The site on this DUF3283 family protein from Aeromonas posed a mixed chemical problem. Along one helix, exposed aromatic rings lay close to charged side chains, so a binder had to cover nonpolar surface while leaving nearby charges paired or in water. The starting design was a helical minibinder of 90 residues.

Target sequence: MSFNLCSLPKEQQERVEVEKAAAYAVWKERTPEIKVPAESEAGNYKGDMQAYFLQQVERYRKVK

Starting binder sequence: SKEIRKLIEKVFKYLAQLPSTGASIAADQGFLKLMAKFLSGGVEDIDPEDLEDLLDAVEEVEKDGEAPEIAKKAKKILKKLIRKIREAKS

Here is the predicted structure of the unmutated complex.
């Protein structure tokens, strides 16, 4: 359930950027020539965005 | 095809760098859709119509977005990728 008195475009945009970065990090993790753990990029984010990044990494790891 | 895979990887590289703005929402959605298909099924499941939609969205970013130079590079690669995929499927 979401509660939304005011949905700011900037926060939505930041979350999309983080989601894109997470998906790309999972792709790099799976690429044999790169093979870097996706969570190694978590240091680029702080607070709620870091938590969201890690959550999205886990989501994209499970894509079938 | 190895060439198609390389072009897709370049598209991912540029679009992952694209700042998310109001003008980029459609491109961001197209990127995530393409990435999910690539992670689940690989190059063979990529539909050229989805790439055309992504190209249209990227052209909007080139005109109205924060990083038009990144969008311009992605646009050029997308056009080549679409041509190559259509050739491979014909």
């Amino acid at each position: 359930m979401s509660f939304n008195l005011c949905s700011l475009p900037k926060e939505q945009q930041e979350r999309v950027e983080v989601e894109k970065a997470a998906a790309y990090a999972v792709w790099k993790e799976r690429t044999p020539e790169i093979k870097v753990p996706a969570e190694s990029e978590a240091g680029n984010y702080k607070g709620d965005m870091q938590a969201y990044f890690l959550q999205q990494v886990e989501r994209y790891r499970k894509v079938k | 095809s190895k060439e198609i895979r390389k072009l897709i990887e370049k598209v991912f590289k540029y679009l992952a760098q694209l700042p998310s703005t109001g003008a980029s929402i459609a491109a961001d959605q197209g990127f995530l859709k393409l990435m999910a298909k690539f992670l689940s099924g690989g190059v063979e499941d990529i539909d050229p119509e989805d790439l055309e939609d992504l190209l249209d969205a990227v052209e909007e970013v080139e005109k109205d977005g924060e990083a038009p130079e990144i969008a311009k590079k992605a646009k050029k690669i997308l056009k080549k990728l679409i041509r190559k995929i259509r050739e491979a499927k014909s």

Every structure and effect described here rested on a computational prediction of the interface, not on measurement.

Initially, the binder's first two helices and their connecting loop lay across target K20, Y24 and W27, with the end of helix 2 reaching the target's C-terminus. Each variant was made from and compared with the baseline, the best design up to that point. Residues belong to the binder unless assigned to the target.

## Variant 1: P19M/L39F

Loop residue P19 grazed target E17, while L39 in helix 2 lay against target W27, R30 and Y60. The pair was predicted to weaken binding greatly. No reliable bound arrangement emerged, so neither the loss of a rigid proline nor the added bulk at 39 could be singled out.

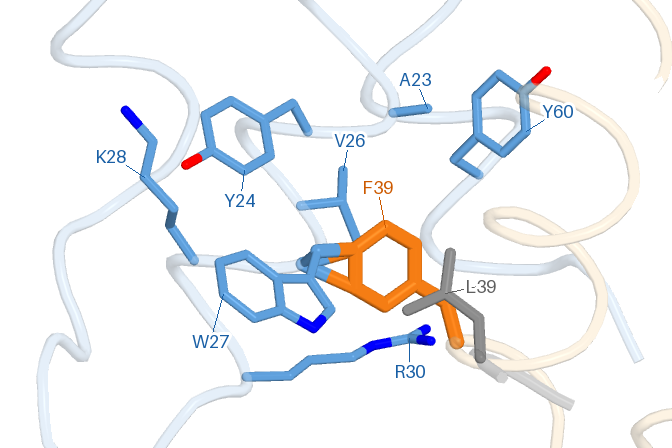
L39F is shown with the old side chain gray, the new one orange, and target residues including W27, R30 and Y60 blue. The close-ups each come from a single predicted structure, whose polar contacts are dashed; the discussion ignores those that don't recur across predictions.

## Variant 2: A16S/S40L

A16 in helix 1 touched target Y24, and S40, ending helix 2, hydrogen-bonded to the backbone of target K64. Predicted binding weakened sharply, and the binder's placement became uncertain. A hydroxyl beside the ring or a larger residue at 40 may have been responsible.

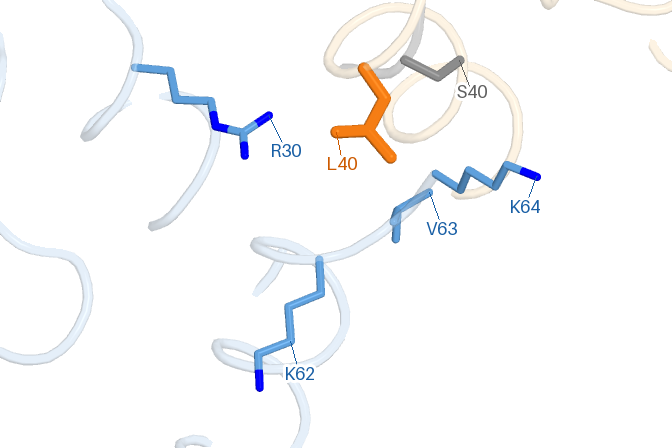
S40L is shown beside target V63 and K64.

## Variant 3: A16F/T21K

These swaps enlarged A16, next to target Y24, and T21, a loop residue that brushed target Q13. They were predicted to weaken binding. F16 reached target K20, A21 and Y24, and K21 rested on target Q13, so the broader contacts left the decline unexplained.

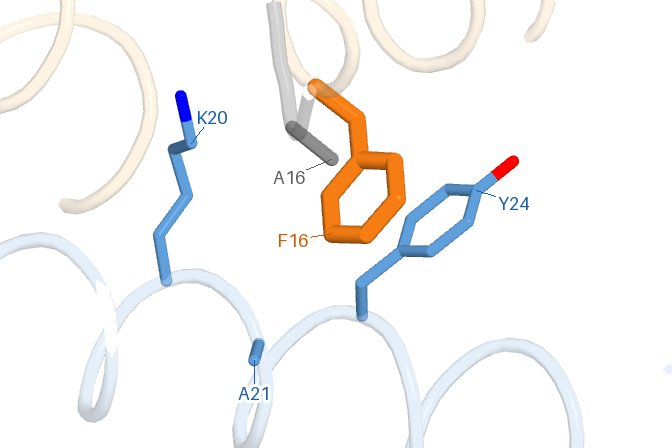
A16F is shown with target K20, A21 and Y24.

## Variant 4: F12D/T21L

F12 in helix 1 leaned on target Y24, whereas T21 hardly met the target. Modelled binding was far weaker, with no dependable complex. Replacing an aromatic contact with a carboxylate was a plausible cause, although T21L may have contributed.

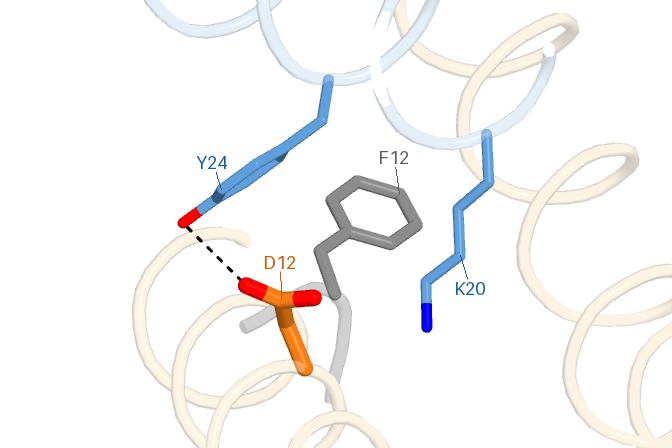
F12D is shown near target K20 and Y24.

## Variant 5: S40Y

S40, which touched target K64 and bonded to its backbone, was changed alone. Tyrosine was predicted to weaken binding. Its ring lay against target V63 instead, suggesting that a large side chain could not settle into the serine's place by the target's tail.

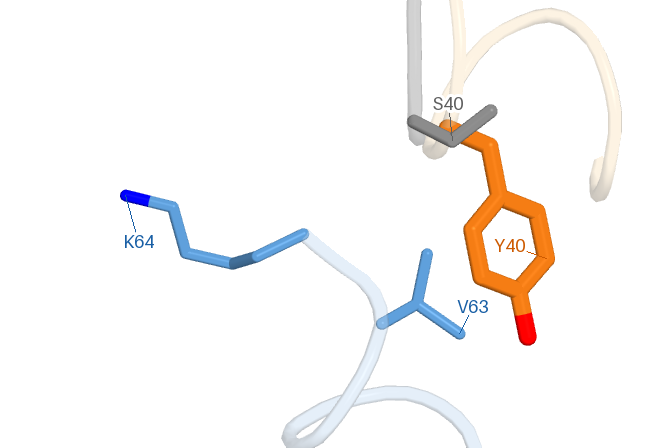
S40Y is shown next to target V63 and K64.

## Variant 6: A16G/L32A

Both swaps trimmed side chains, A16 against target Y24 and L32, in helix 2, against target E19 and K20. Computed binding fell steeply, and no trustworthy pose remained. Both removed nonpolar surface, and glycine may also have loosened helix 1.

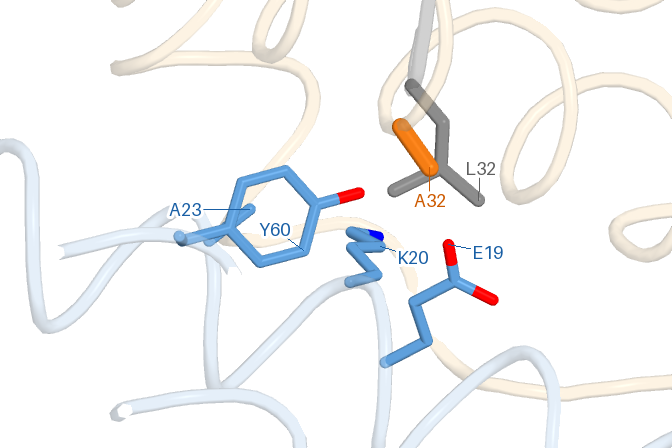
L32A is shown with target E19, K20 and A23.

## Variant 7: S20V

Loop residue S20 contacted target Q13 and E17, making a backbone hydrogen bond to the latter. The swap was predicted to strengthen binding and entered the baseline. V20 kept those interactions and added target V16, probably because its branched hydrocarbon suited a nonpolar neighbour better than a hydroxyl did.

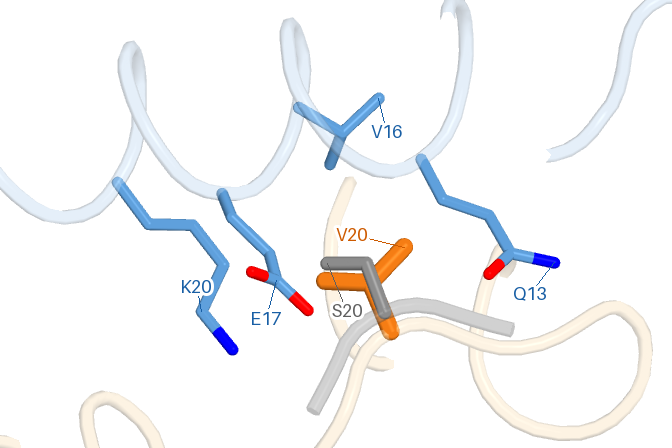
S20V is shown among target Q13, V16 and E17.

## Variant 8: L15Y/M35S

L15 in helix 1 formed a backbone hydrogen bond with target K20, and M35 in helix 2 covered target A23, Y24 and W27. The combination weakened predicted binding. Y15 kept the bond, but S35 touched only target Y60. Although A36 gained target V63, D28, F38 and L39 lost their packing against target V16, W27 and R30, respectively. Uncovering the aromatic patch may have shifted helix 2.

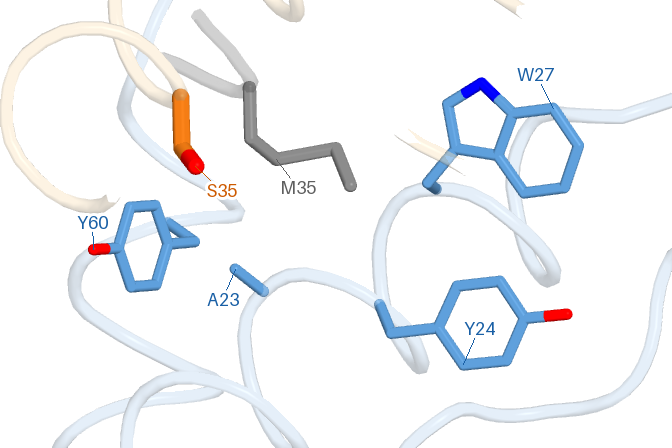
M35S is shown with target A23, Y24, W27 and Y60.

## Variant 9: D28N/L55Y

D28 in helix 2 touched target V16 and formed a salt bridge with target K20; L55 in helix 3 had no persistent target contact. Binding was predicted to weaken. N28 made only a hydrogen bond to that lysine, A16 gained a backbone bond to it, and Y55 stayed off the interface. Lost charge pairing was a likely cost, though L55Y could have disturbed the fold.

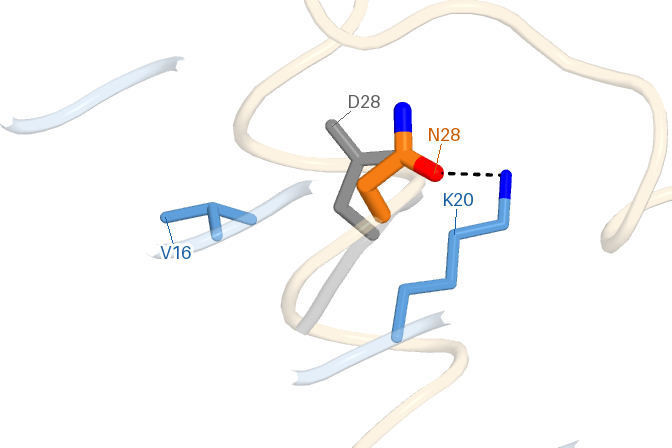
D28N is shown facing target V16 and K20.

## Variant 10: T21S/F38Y

T21 skimmed target Q13, and F38 in helix 2 sat against target W27. Together the swaps strengthened predicted binding, and both joined S20V in the baseline. S21 and Y38 kept the same partners, so the contacts revealed neither the reason nor which swap mattered.

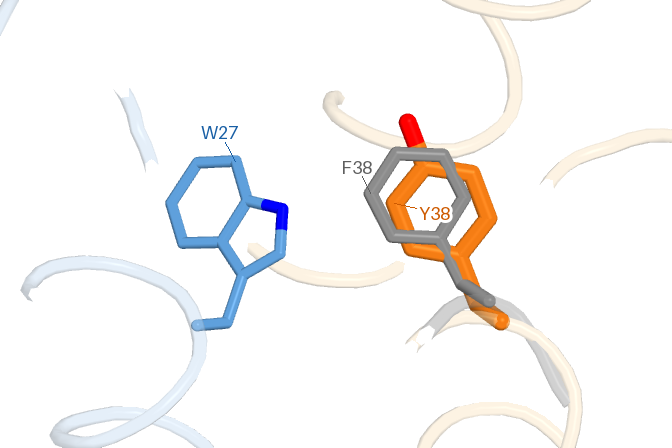
F38Y is shown beside target W27.

## Variant 11: F12E/S40E

In this baseline, F12 contacted target Y24 and W27, and S40 met target V63 and K64. The two glutamates were predicted to weaken binding severely, and the binder could not be placed with confidence. As in variant 4, a charge at 12 probably suited the aromatic surface poorly, but enlarging position 40 was also suspect.

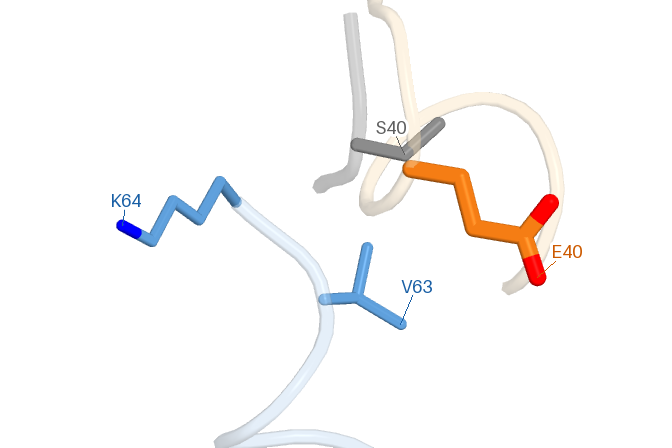
S40E is shown near target V63 and K64.

## Variant 12: Q29R/L39F

Q29 in helix 2 lacked a stable target partner. L39 touched target V26, W27, R30 and Y60, with a backbone hydrogen bond to the arginine. Predicted binding became much weaker. R29 found no partner, while F39 kept its neighbours and added target V63 but lost the hydrogen bond. The bond from V20 to target E17 also disappeared, suggesting that the ring may have displaced the binder.

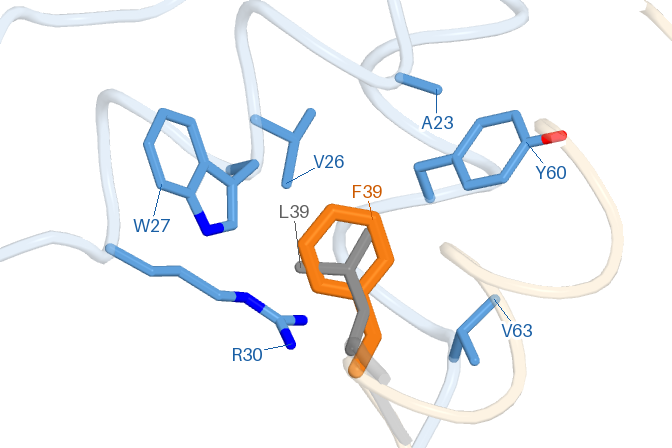
L39F is shown among target V26, W27, R30, Y60 and V63.

## Variant 13: F31L/L39Y

F31 in helix 2 lay along target K20, and L39 occupied its niche by target W27, R30 and Y60. A large weakening was predicted, without a credible bound structure. This fitted a poor tolerance for rings at 39, although the effect of F31L was not separated.

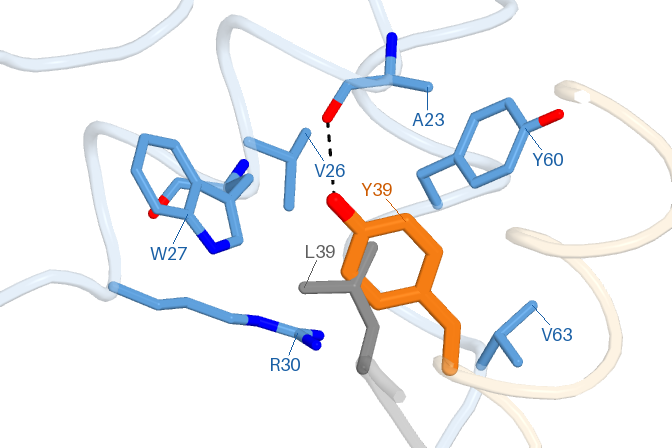
L39Y is shown with target W27, R30 and Y60.

## Variant 14: M35I/S40A

M35 spanned target A23, Y24 and W27, and S40 adjoined target V63 and K64. The pair was predicted to strengthen binding, and both swaps were carried forward. I35 and A40 retained the same partners, leaving the gain unexplained by contacts. Isoleucine's lower flexibility or alanine's preference for helices may have helped.

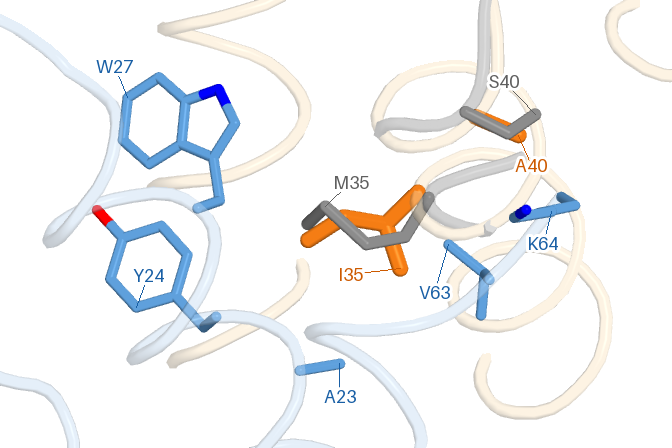
M35I/S40A is shown with target A23, Y24, W27, V63 and K64.

## Variant 15: I25M/I46V

I25 in helix 2 touched target L8, while loop residue I46 made no lasting target contact. Predicted binding was essentially unchanged, and the baseline stood. M25 met target V16 instead, perhaps trading one nonpolar contact for a comparable one, and V46 remained uninvolved.

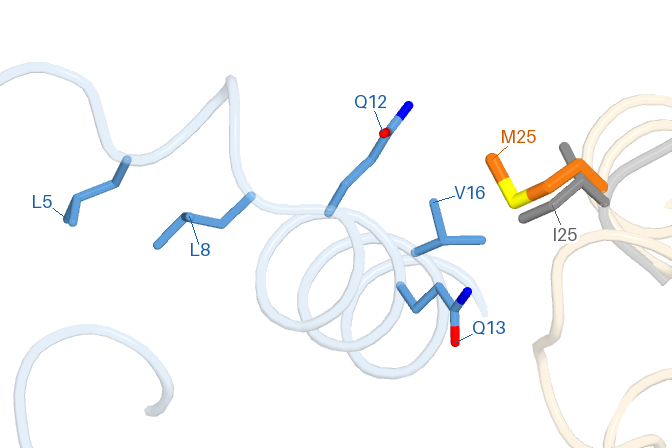
I25M is shown near target L8, Q13 and V16.

## Variant 16: I25M/L32I

I25, beside target L8, was now changed along with L32, which rested on target E19 and K20. This variant was predicted to weaken binding. M25 reached target Q13 and V16, and I32 kept its partners, but V20 lost its bond to target E17 and I35 lost target W27. Comparison with variant 15 pointed toward L32I, whose branching nearer the backbone may have altered how the helix sat.

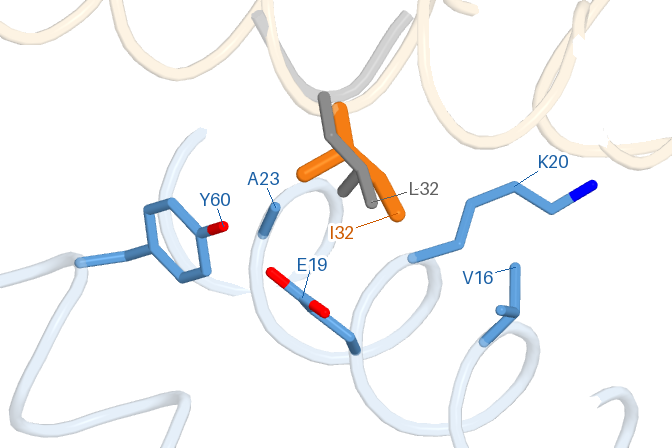
L32I is shown beside target E19, K20 and A23.

## Variant 17: E69H

E69 in helix 4 had no regular contact with the target. The swap left predicted binding about the same and was not kept. H69 likewise lay away from the interface, which probably explained the indifference.

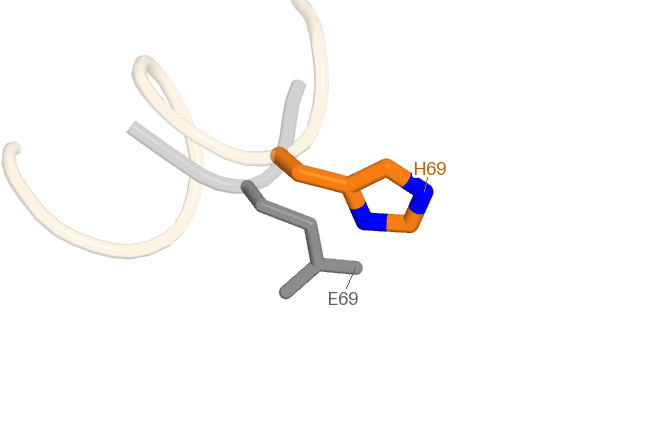
E69H is shown with no target residue close enough to draw.

## The final design and what the target favored

The best design was variant 14, carrying S20V/T21S/M35I/F38Y/S40A. It had a confidently modelled interface and was predicted to bind far more strongly than the start.

Final binder sequence: SKEIRKLIEKVFKYLAQLPVSGASIAADQGFLKLIAKYLAGGVEDIDPEDLEDLLDAVEEVEKDGEAPEIAKKAKKILKKLIRKIREAKS

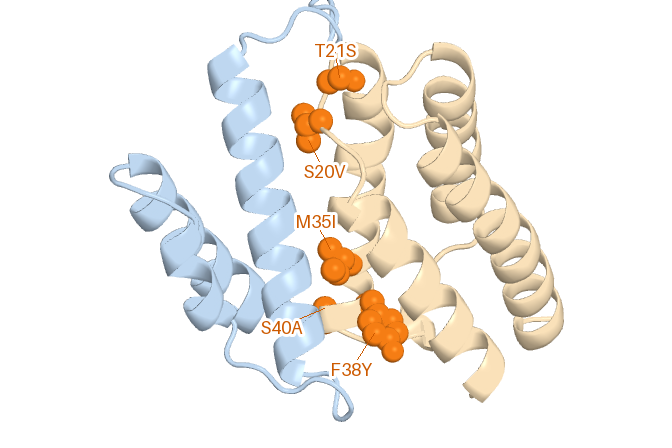
The final complex is shown with the target pale blue, the binder pale orange and the side chains that differ from the start as orange spheres.

The predictions favored covering target A23, Y24 and W27 with aromatic residues at 12 and 38 and an aliphatic one at 35. Target K20 was met by an aspartate at 28, backbone hydrogen bonds from L15 and L18, and nonpolar F31 and L32. At one end of the site, valine at 20 reached target V16. At the other, leucine at 39 fitted among target V26, W27, R30 and Y60, and a small residue at 40 suited the target's tail.

The predictions argued against acids at 12, replacing alanine at 16, neutralizing 28, shortening or rebranching 32, serine at 35, rings at 39 and bulk at 40. Of these preferences, only those at 20 and 40 had support from single swaps; the rest were inferred from paired swaps and modelled contacts.